# Tuning a minibinder against a streptococcal universal stress protein

The target, a universal stress protein from Streptococcus: MTYQYKRILVGIDGSPQAEIALKKGIQIAINDKAELILAHVIDTRATQSVATLDGFVFEQLENEANRILKKYKELAQEKGLENVKSIIEFGNPKTLLATDIPEKENVDLIMLGATGLSTFERLLIGSSSEYIMRHAAVDILIVRK

The starting binder, 84 residues long: PSVEEKYEEAYVAVQLMIFIAEQWKKMEDEEKKKKLYRNFKKLAKFLGIDAEKAFKIFKKDEEEFEYYQKNEFIEIIKEIRKNQ

This is the structural model for those sequences.
Amino acid sequence: MTYQYKRILVGIDGSPQAEIALKKGIQIAINDKAELILAHVIDTRATQSVATLDGFVFEQLENEANRILKKYKELAQEKGLENVKSIIEFGNPKTLLATDIPEKENVDLIMLGATGLSTFERLLIGSSSEYIMRHAAVDILIVRK
Amino acid sequence: PSVEEKYEEAYVAVQLMIFIAEQWKKMEDEEKKKKLYRNFKKLAKFLGIDAEKAFKIFKKDEEEFEYYQKNEFIEIIKEIRKNQ
């Protein structure tokens, strides 16, 4: 008897690595008969620079997020997964993906692409993936290829 | 502010500039393109870098843009400032 996930969170940033994580998440959700939750976080950590922008830029950010999430929701449906929903949040990707969204959505698996493993993120403080690994209370799957 | 906070501020600003440049390349409406560039200039001013030079770099094709990602965004900022 194998463990089955019930509610799987995939972090979506539009990168090829996030798409790879998404495709694996779809298959796991089908196999486990789980809900797949696609989350995109619009990063607003830099309050000074973000405060200088007008609403048009935020409209474009939100439009692009909706386009990406719609594309991936349709991909999931094409592969036979109907139990999929999407979330857009503004804030800190690290805390939102590690704790806030998983707690609110009762997630038991967090899936991330390896995009947060870039050289400069590792050199300074680590990536969002590393933060999530240290602080999440549920299983984490880092999808590499 | 901490080193982490300064880094995050610069990182987010650069990511927003990249996003704006990509939207600018796709945008057909000239008034919306002007609005995008105006916001790009605001971020360049925040970073203390030349907007026109930064824009030339960030609107380049994907092959050249990938090169700058590999060399860290901080090095990109230093290169822009060096040529000011």
């Amino acid at each position: 008897m194998t463990y089955q996930y019930k509610r799987i969170l995939v972090g979506i940033d539009g990168s090829p690595q996030a798409e790879i994580a998404l495709k694996k998440g779809i298959q796991i959700a089908i196999n486990d008969k789980a809900e797949l939750i696609l989350a995109h976080v619009i990063d607003t950590r830099a309050t000074q620079s973000v405060a200088t922008l007008d609403g048009f830029v935020f409209e474009q950010l939100e439009n692009e997020a909706n386009r990406i999430l719609k594309k991936y929701k349709e991909l999931a449906q094409e592969k036979g997964l109907e139990n999929v929903k999407s979330i857009i949040e503004f804030g800190n990707p690290k805390t939102l993906l590690a704790t806030d969204i998983p707690e609110k959505e009762n997630v038991d698996l967090i899936m991330l692409g390896a995009t947060g493993l870039s050289t400069f993120e590792r050199l300074l403080i680590g990536s969002s993936s590393e933060y999530i690994m240290r602080h999440a209370a549920v299983d984490i799957l880092i999808v590499r290829k | 502010p901490s080193v982490e906070e300064k880094y995050e501020e610069a990182y987010v600003a650069v990511q927003l500039m990249i996003f704006i440049a990509e939207q600018w390349k796709k945008m057909e409406d000239e008034e919306k393109k002007k609005k995008l560039y105006r916001n790009f200039k605001k971020l360049a001013k925040f970073l203390g870098i030349d907007a026109e030079k930064a824009f030339k770099i960030f609107k380049k094709d994907e092959e050249e843009f990938e090169y700058y990602q590999k060399n860290e965004f901080i090095e990109i900022i230093k290169e822009i400032r060096k040529n000011q």

The site includes a target stretch from D43 to E64, which mixes charged, polar and hydrophobic residues, along with K94 and a largely hydrophobic patch around F120 and L124. The binder approaches mainly with helices 1 and 2.

All structures and binding effects here are computed estimates, untested by experiment. Each candidate mutates the binder and is compared with the reference, the best design so far, which is initially the starting binder.

## K32L

Q: Binder K32, in helix 2, rests against target F56. After K32L, does the binder bind more or less avidly?

A: Apparently neither; predicted binding is unchanged, so the reference stays. Leucine also rests on F56, and lysine's hydrocarbon stem probably served the ring equally well.

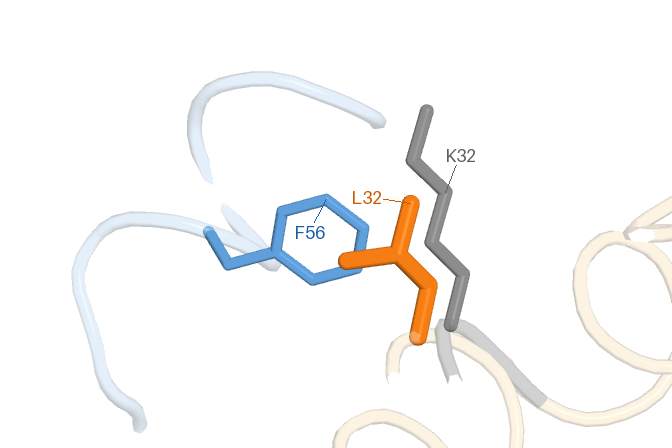
K32L beside target F56, with the old side chain gray, the new one orange and the target blue. Each close-up shows one of several predicted models, with close polar atoms joined by dashes; a bond that most other predictions lack is treated as absent in the text.

## E9D+L16D

Q: In helix 1, E9 touches target A46 and hydrogen-bonds to target S49, while L16 lies against target L53 and L61. What is the impact of E9D+L16D?

A: Predicted binding strength decreases, and the candidate is dropped. The shorter D9 loses the hydrogen bond, and D16 loses L61. Placing a charge against leucines is probably costly, though either mutation could contribute.

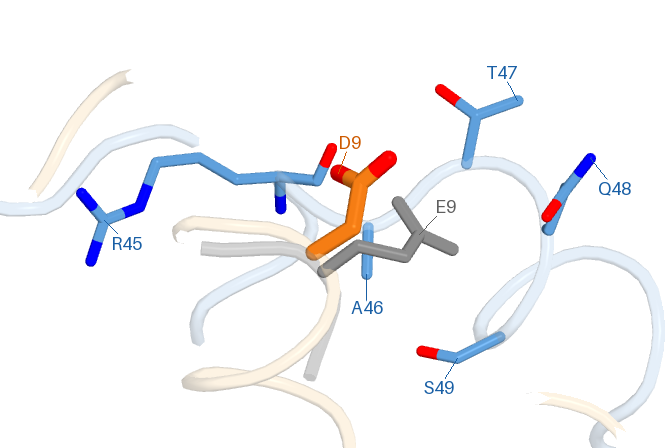
E9D with target residues R45 through S49.

## I18K

Q: I18, in helix 1, makes no lasting contact with the target. Is I18K favourable or unfavourable?

A: Favourable, by prediction, and it enters the reference. K18 makes no lasting contact either, so the contacts do not explain the gain.

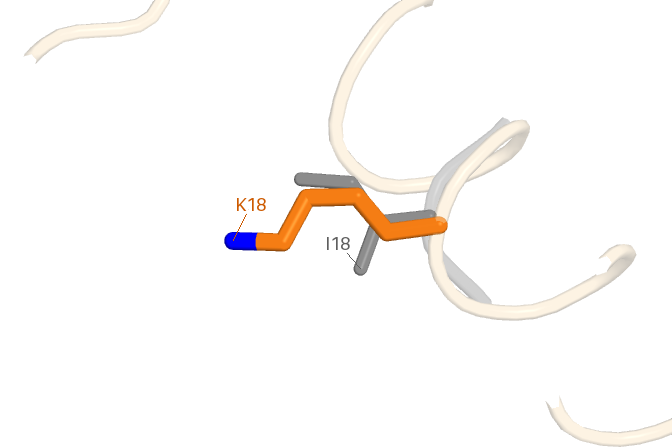
I18K, with no target residue near enough to be drawn.

## Y7K+F46K+F73L+E79K

Q: Binder Y7 touches target L124, and F46 in helix 2 meets target Q48 and S49. In helix 4, F73 touches target F120, while E79 has no regular partner. If we make Y7K+F46K+F73L+E79K, do we lose affinity?

A: No, predicted affinity is kept, and the reference stands. K46 retains both neighbours, K7 only grazes the target, and L73 and K79 stay clear. Binder I77 now reaches target F120, perhaps compensating for the lost ring.

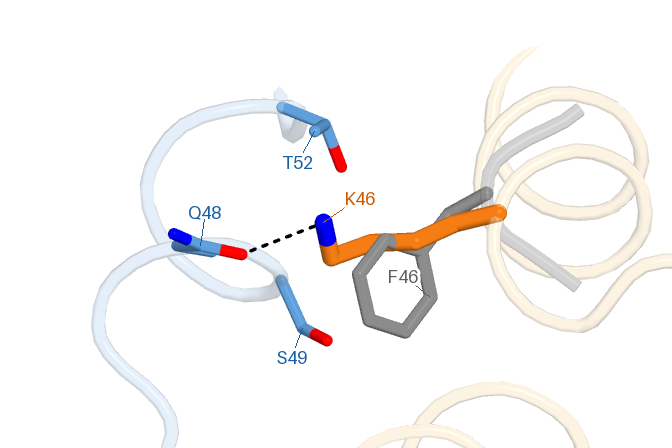
F46K with target Q48, S49 and T52.

## V12S+K32H+N39S+K70L

Q: Binder V12 touches target A46, and K32 touches target F56. N39, in helix 2, lies against target L53 and V57 and hydrogen-bonds to D54, while K70 in helix 4 has no lasting partner. Should V12S+K32H+N39S+K70L go into the affinity-maturation round?

A: Yes; the set boosts predicted binding, and all four mutations join the reference. The binder shifts its position. S12 hydrogen-bonds to target D43 and the A46 backbone, and touches R45. H32 keeps target F56, S39 keeps L53 and the D54 backbone bond, and L70 reaches F120. A small hydroxyl plausibly suits the polar spot at D43, but no single mutation can take the credit.

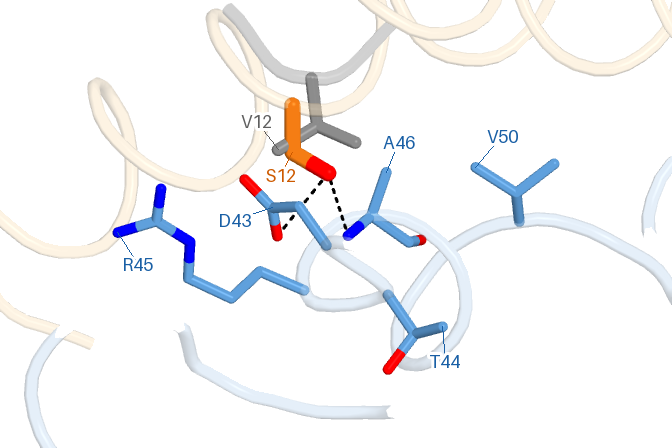
V12S with target D43, T44, R45, A46 and V50.

## E4Q+K45L

Q: E4, early in helix 1, forms a salt bridge with target K94, and binder K45 makes no regular contact. Does the E4Q+K45L variant hold on more tightly?

A: Seemingly not; its modelled grip stays similar, and it is set aside. Q4 hydrogen-bonds to the backbone of target I125 instead, and L45 remains clear. The salt bridge looks replaceable.

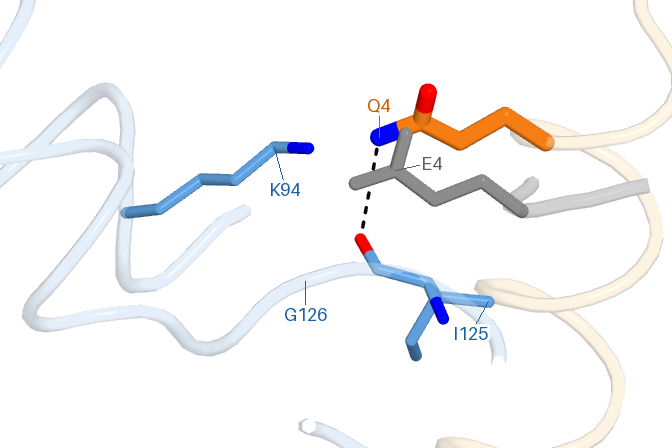
E4Q with target K94, I125 and G126.

## A13M+M27V+S39I+K42M

Q: Binder A13 grazes target A46, and M27, in a loop, touches target F56. S39 contacts target L53 and the D54 backbone, while K42 lies against target A51 and L53 and hydrogen-bonds to the T52 backbone. After A13M+M27V+S39I+K42M, is binding more or less avid?

A: Far less avid, the prediction suggests, so the reference stays. M13 and I39 add packing, but the backbone hydrogen bonds from positions 39 and 42 disappear. V27 and M42 only brush the target, and binder E8 and S12 stop packing against target R45. Extra bulk and lost polar anchors may both unsettle the fit.

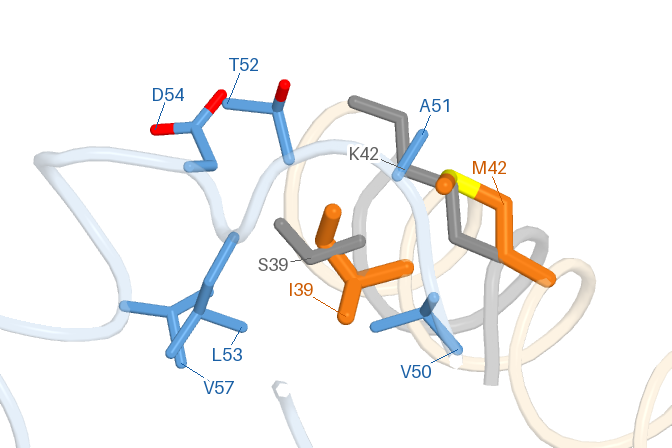
S39I and K42M with target V50 through D54, and V57.

## Y7Q+Q23N

Q: In helix 1, Y7 touches target L124, and Q23 skims target Q60. How does Y7Q+Q23N affect binding strength?

A: Predicted strength is essentially unaffected, and neither mutation is kept. Q7 moves to target I125, and N23 still skims Q60. As with Y7K, the aromatic ring appears dispensable.

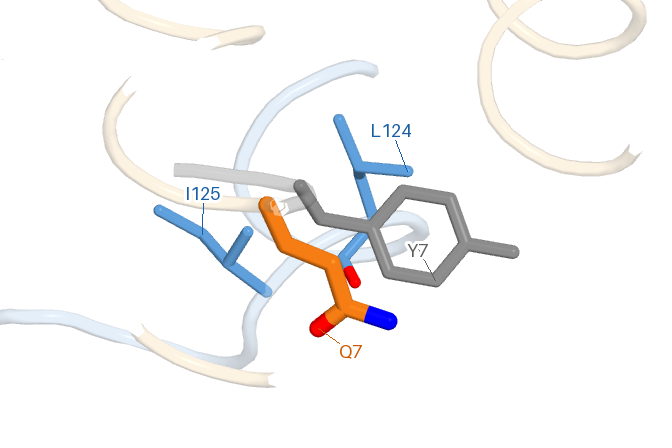
Y7Q with target L124 and I125.

## E8L+E9L+S12N+K35Q

Q: Binder E8 forms salt bridges with target R45 and K94, E9 bonds to target S49, and S12 bonds to target D43 and A46. K35 lies against target D54 and F56. Is E8L+E9L+S12N+K35Q favourable or unfavourable?

A: Unfavourable in the model, so it is discarded. L8 touches target L124 and L9 touches R45, but their predecessors' polar bonds are gone. N12 bonds to the target backbone at D43, R45 and A46, and Q35 keeps its neighbours. Removing two acids near a positive patch is a likely cause, though it is not isolated.

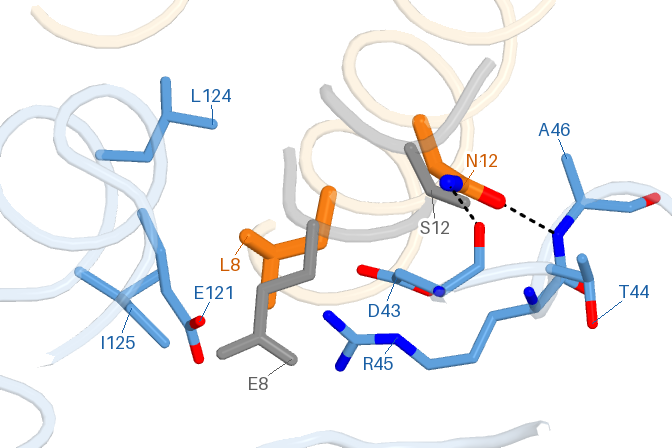
S12N and E8L with target D43 through A46, E121, L124 and I125.

## H32K+F46G

Q: Binder H32 touches target F56, and F46 covers target S49 and V50. If we make H32K+F46G, do we lose affinity?

A: No, computed affinity holds level, and the reference is unchanged. K32 keeps F56, while G46 hardly reaches V50. Binder S39 loses its contacts, but E9 gains target R45 and Q48, and A13 gains V50, which may offset the losses. Histidine 32 seems unnecessary for the earlier gain.

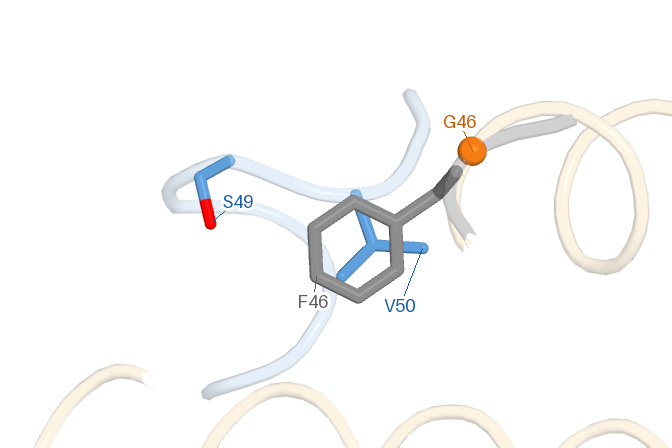
F46G with target S49 and V50.

## E4Q+Q15M

Q: Binder E4 pairs with target K94, while Q15 in helix 1 has no lasting partner. Should E4Q+Q15M go into the maturation round?

A: Optional; predicted binding seems unaffected, and the pair is left out. Q4 again finds the backbone of target I125, and M15 makes no regular contact. This supports the idea that position 4 can manage without its charge.

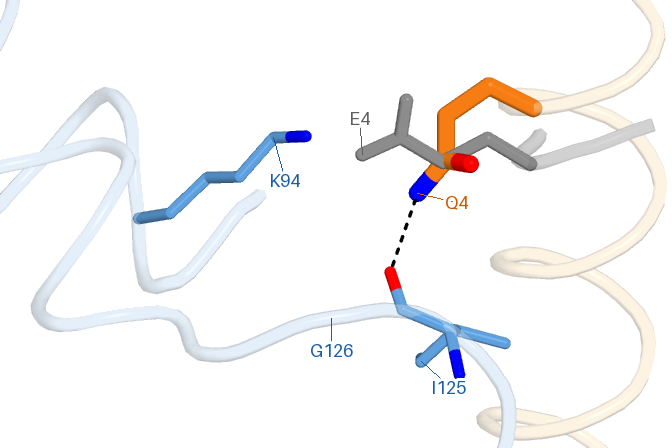
E4Q with target K94, I125 and G126.

## Y7Q+M27Q

Q: Binder Y7 touches target L124, and M27 touches target F56. Does the Y7Q+M27Q variant hold on more tightly?

A: Seemingly not; its predicted grip is similar, so the reference stays. Q7 loses steady contact, while Q27 keeps F56. Binder E9 picks up target R45 and Q23 settles against target Q60, possibly balancing the loss.

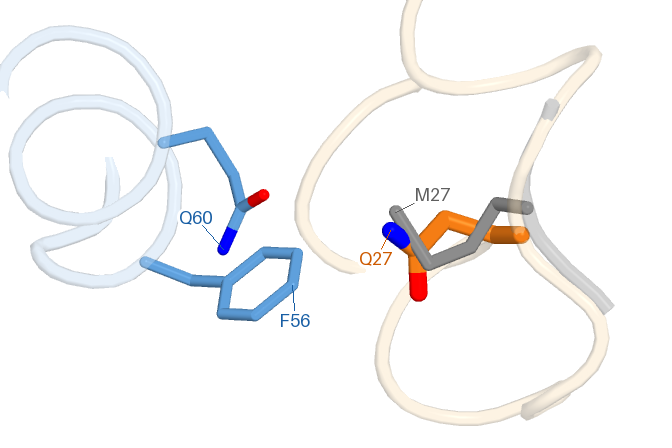
M27Q with target F56 and Q60.

## E4Q+E9D+Y11G+S12D

Q: Along helix 1, E4 pairs with target K94, E9 bonds to target S49, Y11 grazes target R45, and S12 bonds to target D43 and A46. After E4Q+E9D+Y11G+S12D, is binding more or less avid?

A: Much less avid, by prediction, and the candidate is dropped. The binder shifts, with Q4, D9 and G11 only brushing the target. D12 gains a salt bridge to target R45 but sits close to the like charge of D43. That repulsion is a plausible culprit, as are the lost S49 bond and a helix-destabilising glycine.

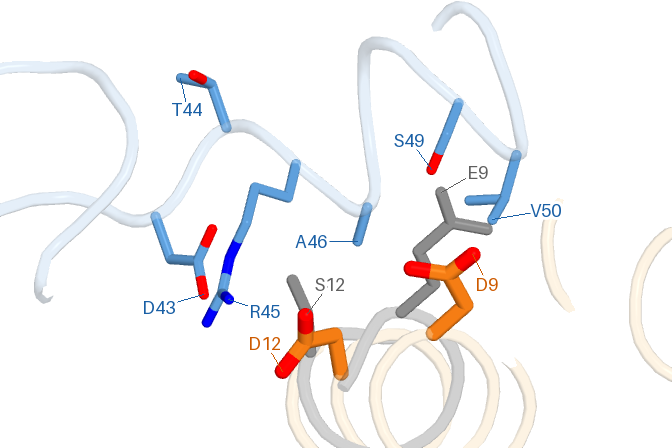
S12D and E9D with target D43 through A46, S49 and V50.

## Q69H+N71F

Q: In helix 4, Q69 has no regular partner, and N71 skims target F120. What is the impact of Q69H+N71F?

A: Modelled binding strength is unaffected, and the reference remains. Neither new ring makes lasting contact, which probably explains why the added aromatic surface brings nothing.

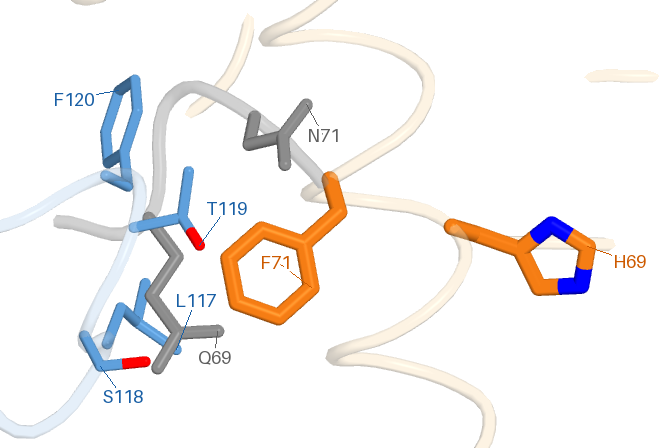
Q69H and N71F near target L117 through F120, with the old binder overlaid on the new pose.

## M27Q

Q: Binder M27 leans on target F56. Is M27Q by itself favourable or unfavourable?

A: Neither; it looks neutral in the model and is not adopted here. Q27 keeps F56, and binder Q23 again settles against target Q60. Glutamine, similar in length to methionine, seems an even exchange.

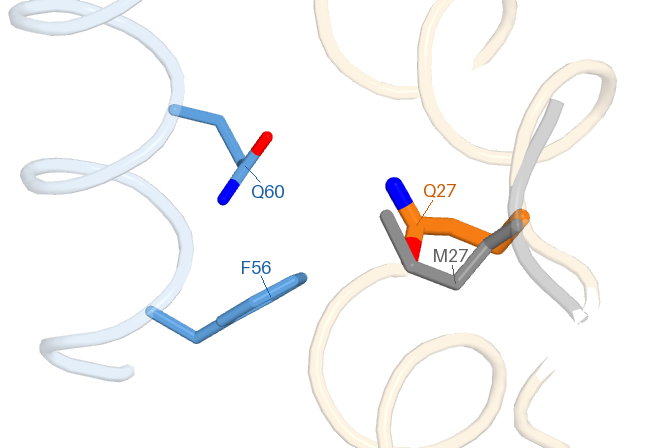
M27Q with target F56 and Q60.

## L70R

Q: Binder L70 lies against target F120. If we make L70R, do we lose affinity?

A: No, predicted affinity is kept, and the reference keeps leucine. R70 makes no lasting contact, so this packing appears inessential, and K70L is unlikely to explain the earlier gain alone.

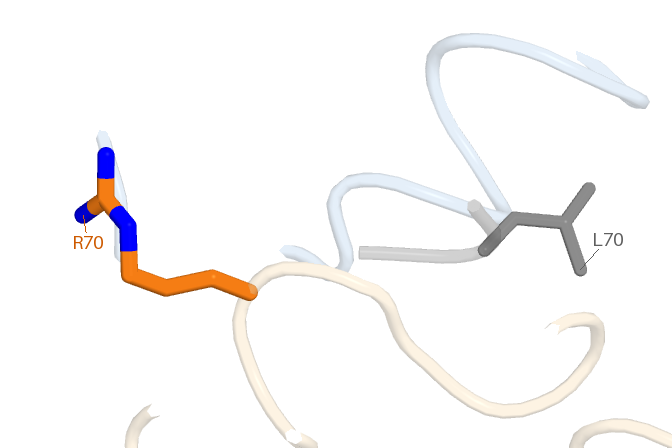
L70R with the old binder overlaid on the new pose and no target residue near enough to be drawn.

## M27Q+Q69M

Q: Binder M27 touches target F56, while Q69 makes no regular contact. Should M27Q+Q69M go into the maturation round?

A: Yes; it boosts predicted binding, and both mutations enter the reference. Q27 keeps F56, and binder Q23 meets target Q60. M69 only grazes target F120, but binder V14 now packs against F120 and F73 against target L123. Since M27Q alone was neutral, Q69M appears to make the difference in this pairing, perhaps by helping its neighbours settle onto the hydrophobic patch.

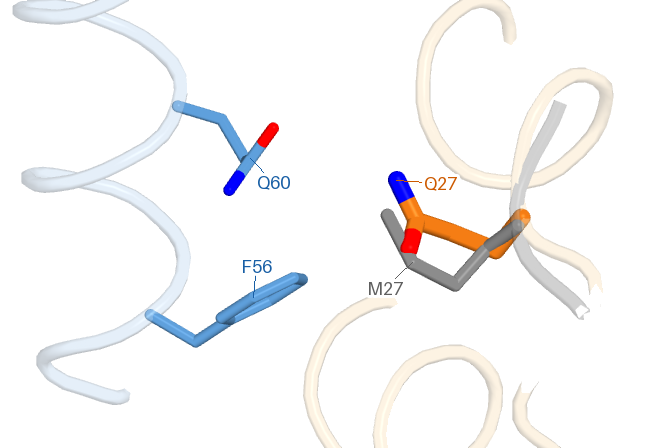
M27Q with target F56 and Q60.

## Y11F+S39K

Q: Binder Y11 now lies against target F120 and L124, while S39 touches target L53 and bonds to the D54 backbone. Does the Y11F+S39K variant hold on more tightly?

A: Seemingly not; its predicted grip loosens greatly, and the reference stays. F11 keeps both neighbours and adds target E121. K39 touches target D54 and V57 but loses L53 and the backbone bond. Binder Q27 leaves target F56, while K35 and R38 lose D54, breaking the R38 salt bridge. Together with the S39I candidate, this suggests crowding at position 39, although neither substitution was tried alone.

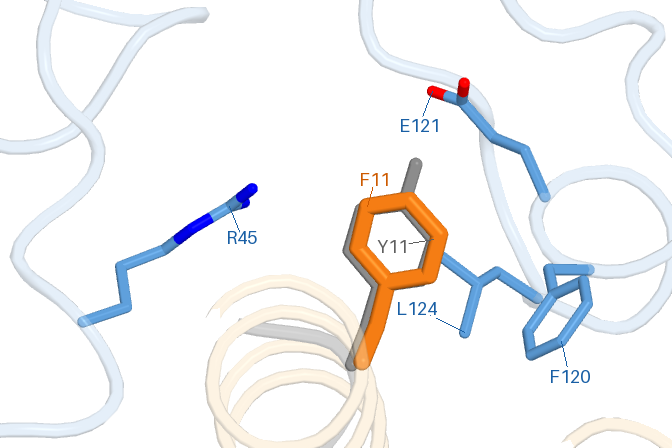
Y11F with target R45, F120, E121 and L124.

## L36V+F46L

Q: In helix 2, L36 rests on target F56, and F46 covers target S49 and V50. After L36V+F46L, is binding more or less avid?

A: Far less avid in the model, so the pair is rejected. V36 still touches F56, while L46 moves to target T47 and Q48. Binder K35 loses target F56, V14 loses F120, and E4 loses K94. Earlier references tolerated lysine or glycine at position 46, so suspicion falls on the shorter, β-branched V36, though L46 may contribute.

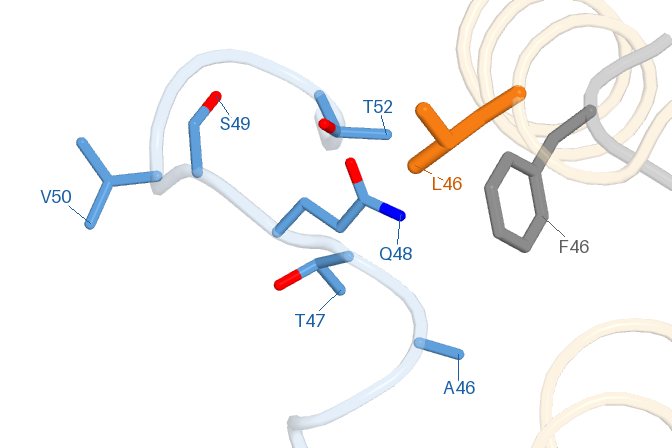
F46L with target A46 through V50, and T52.

## What this target wants

The best design overall carries V12S+I18K+M27Q+K32H+N39S+Q69M+K70L and is predicted to bind far better than the start: PSVEEKYEEAYSAVQLMKFIAEQWKKQEDEEHKKKLYRSFKKLAKFLGIDAEKAFKIFKKDEEEFEYYMLNEFIEIIKEIRKNQ

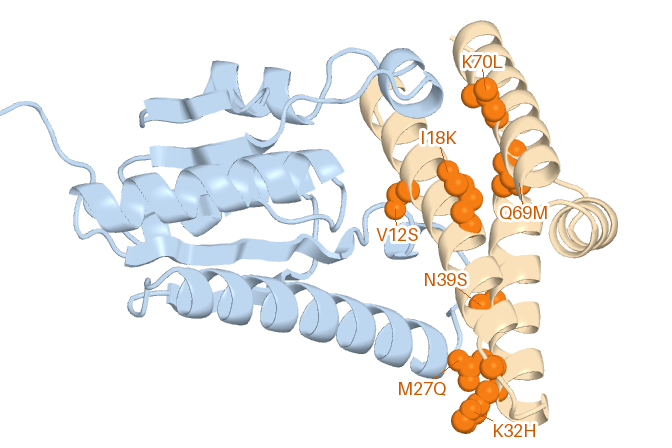
The final complex, with the target pale blue, the binder pale orange and the side chains that differ from the start as orange spheres.

The predictions favour polar partners for the target's charged patch: binder E8 for R45 and K94, E9 for S49, and a small, uncharged S12 beside D43. In helix 2, they favour a compact S39 near target L53 and D54, with R38 pairing with D54 and K42 reaching the T52 backbone.

Hydrophobic packing supplies much of the rest. Binder L16, F19 and I20 line the target helix bearing V57 and L61, L36 meets target F56, and L43 meets V50 and L53. Binder Y11, V14 and helix 4 cover the patch around target F120, although F19, I20, L43 and V14 were never varied. The models also favour K18 and, alongside Q27, M69, neither of which packs firmly on the target. Binder positions 4, 7, 32 and 70 look tolerant.

The predictions argue against acids at binder positions 12 and 16, removing the glutamates at 8 and 9, bulk at 39, and pairing L36V with F46L. Each of these warnings comes from combined mutations, so the blame on any one residue remains an inference.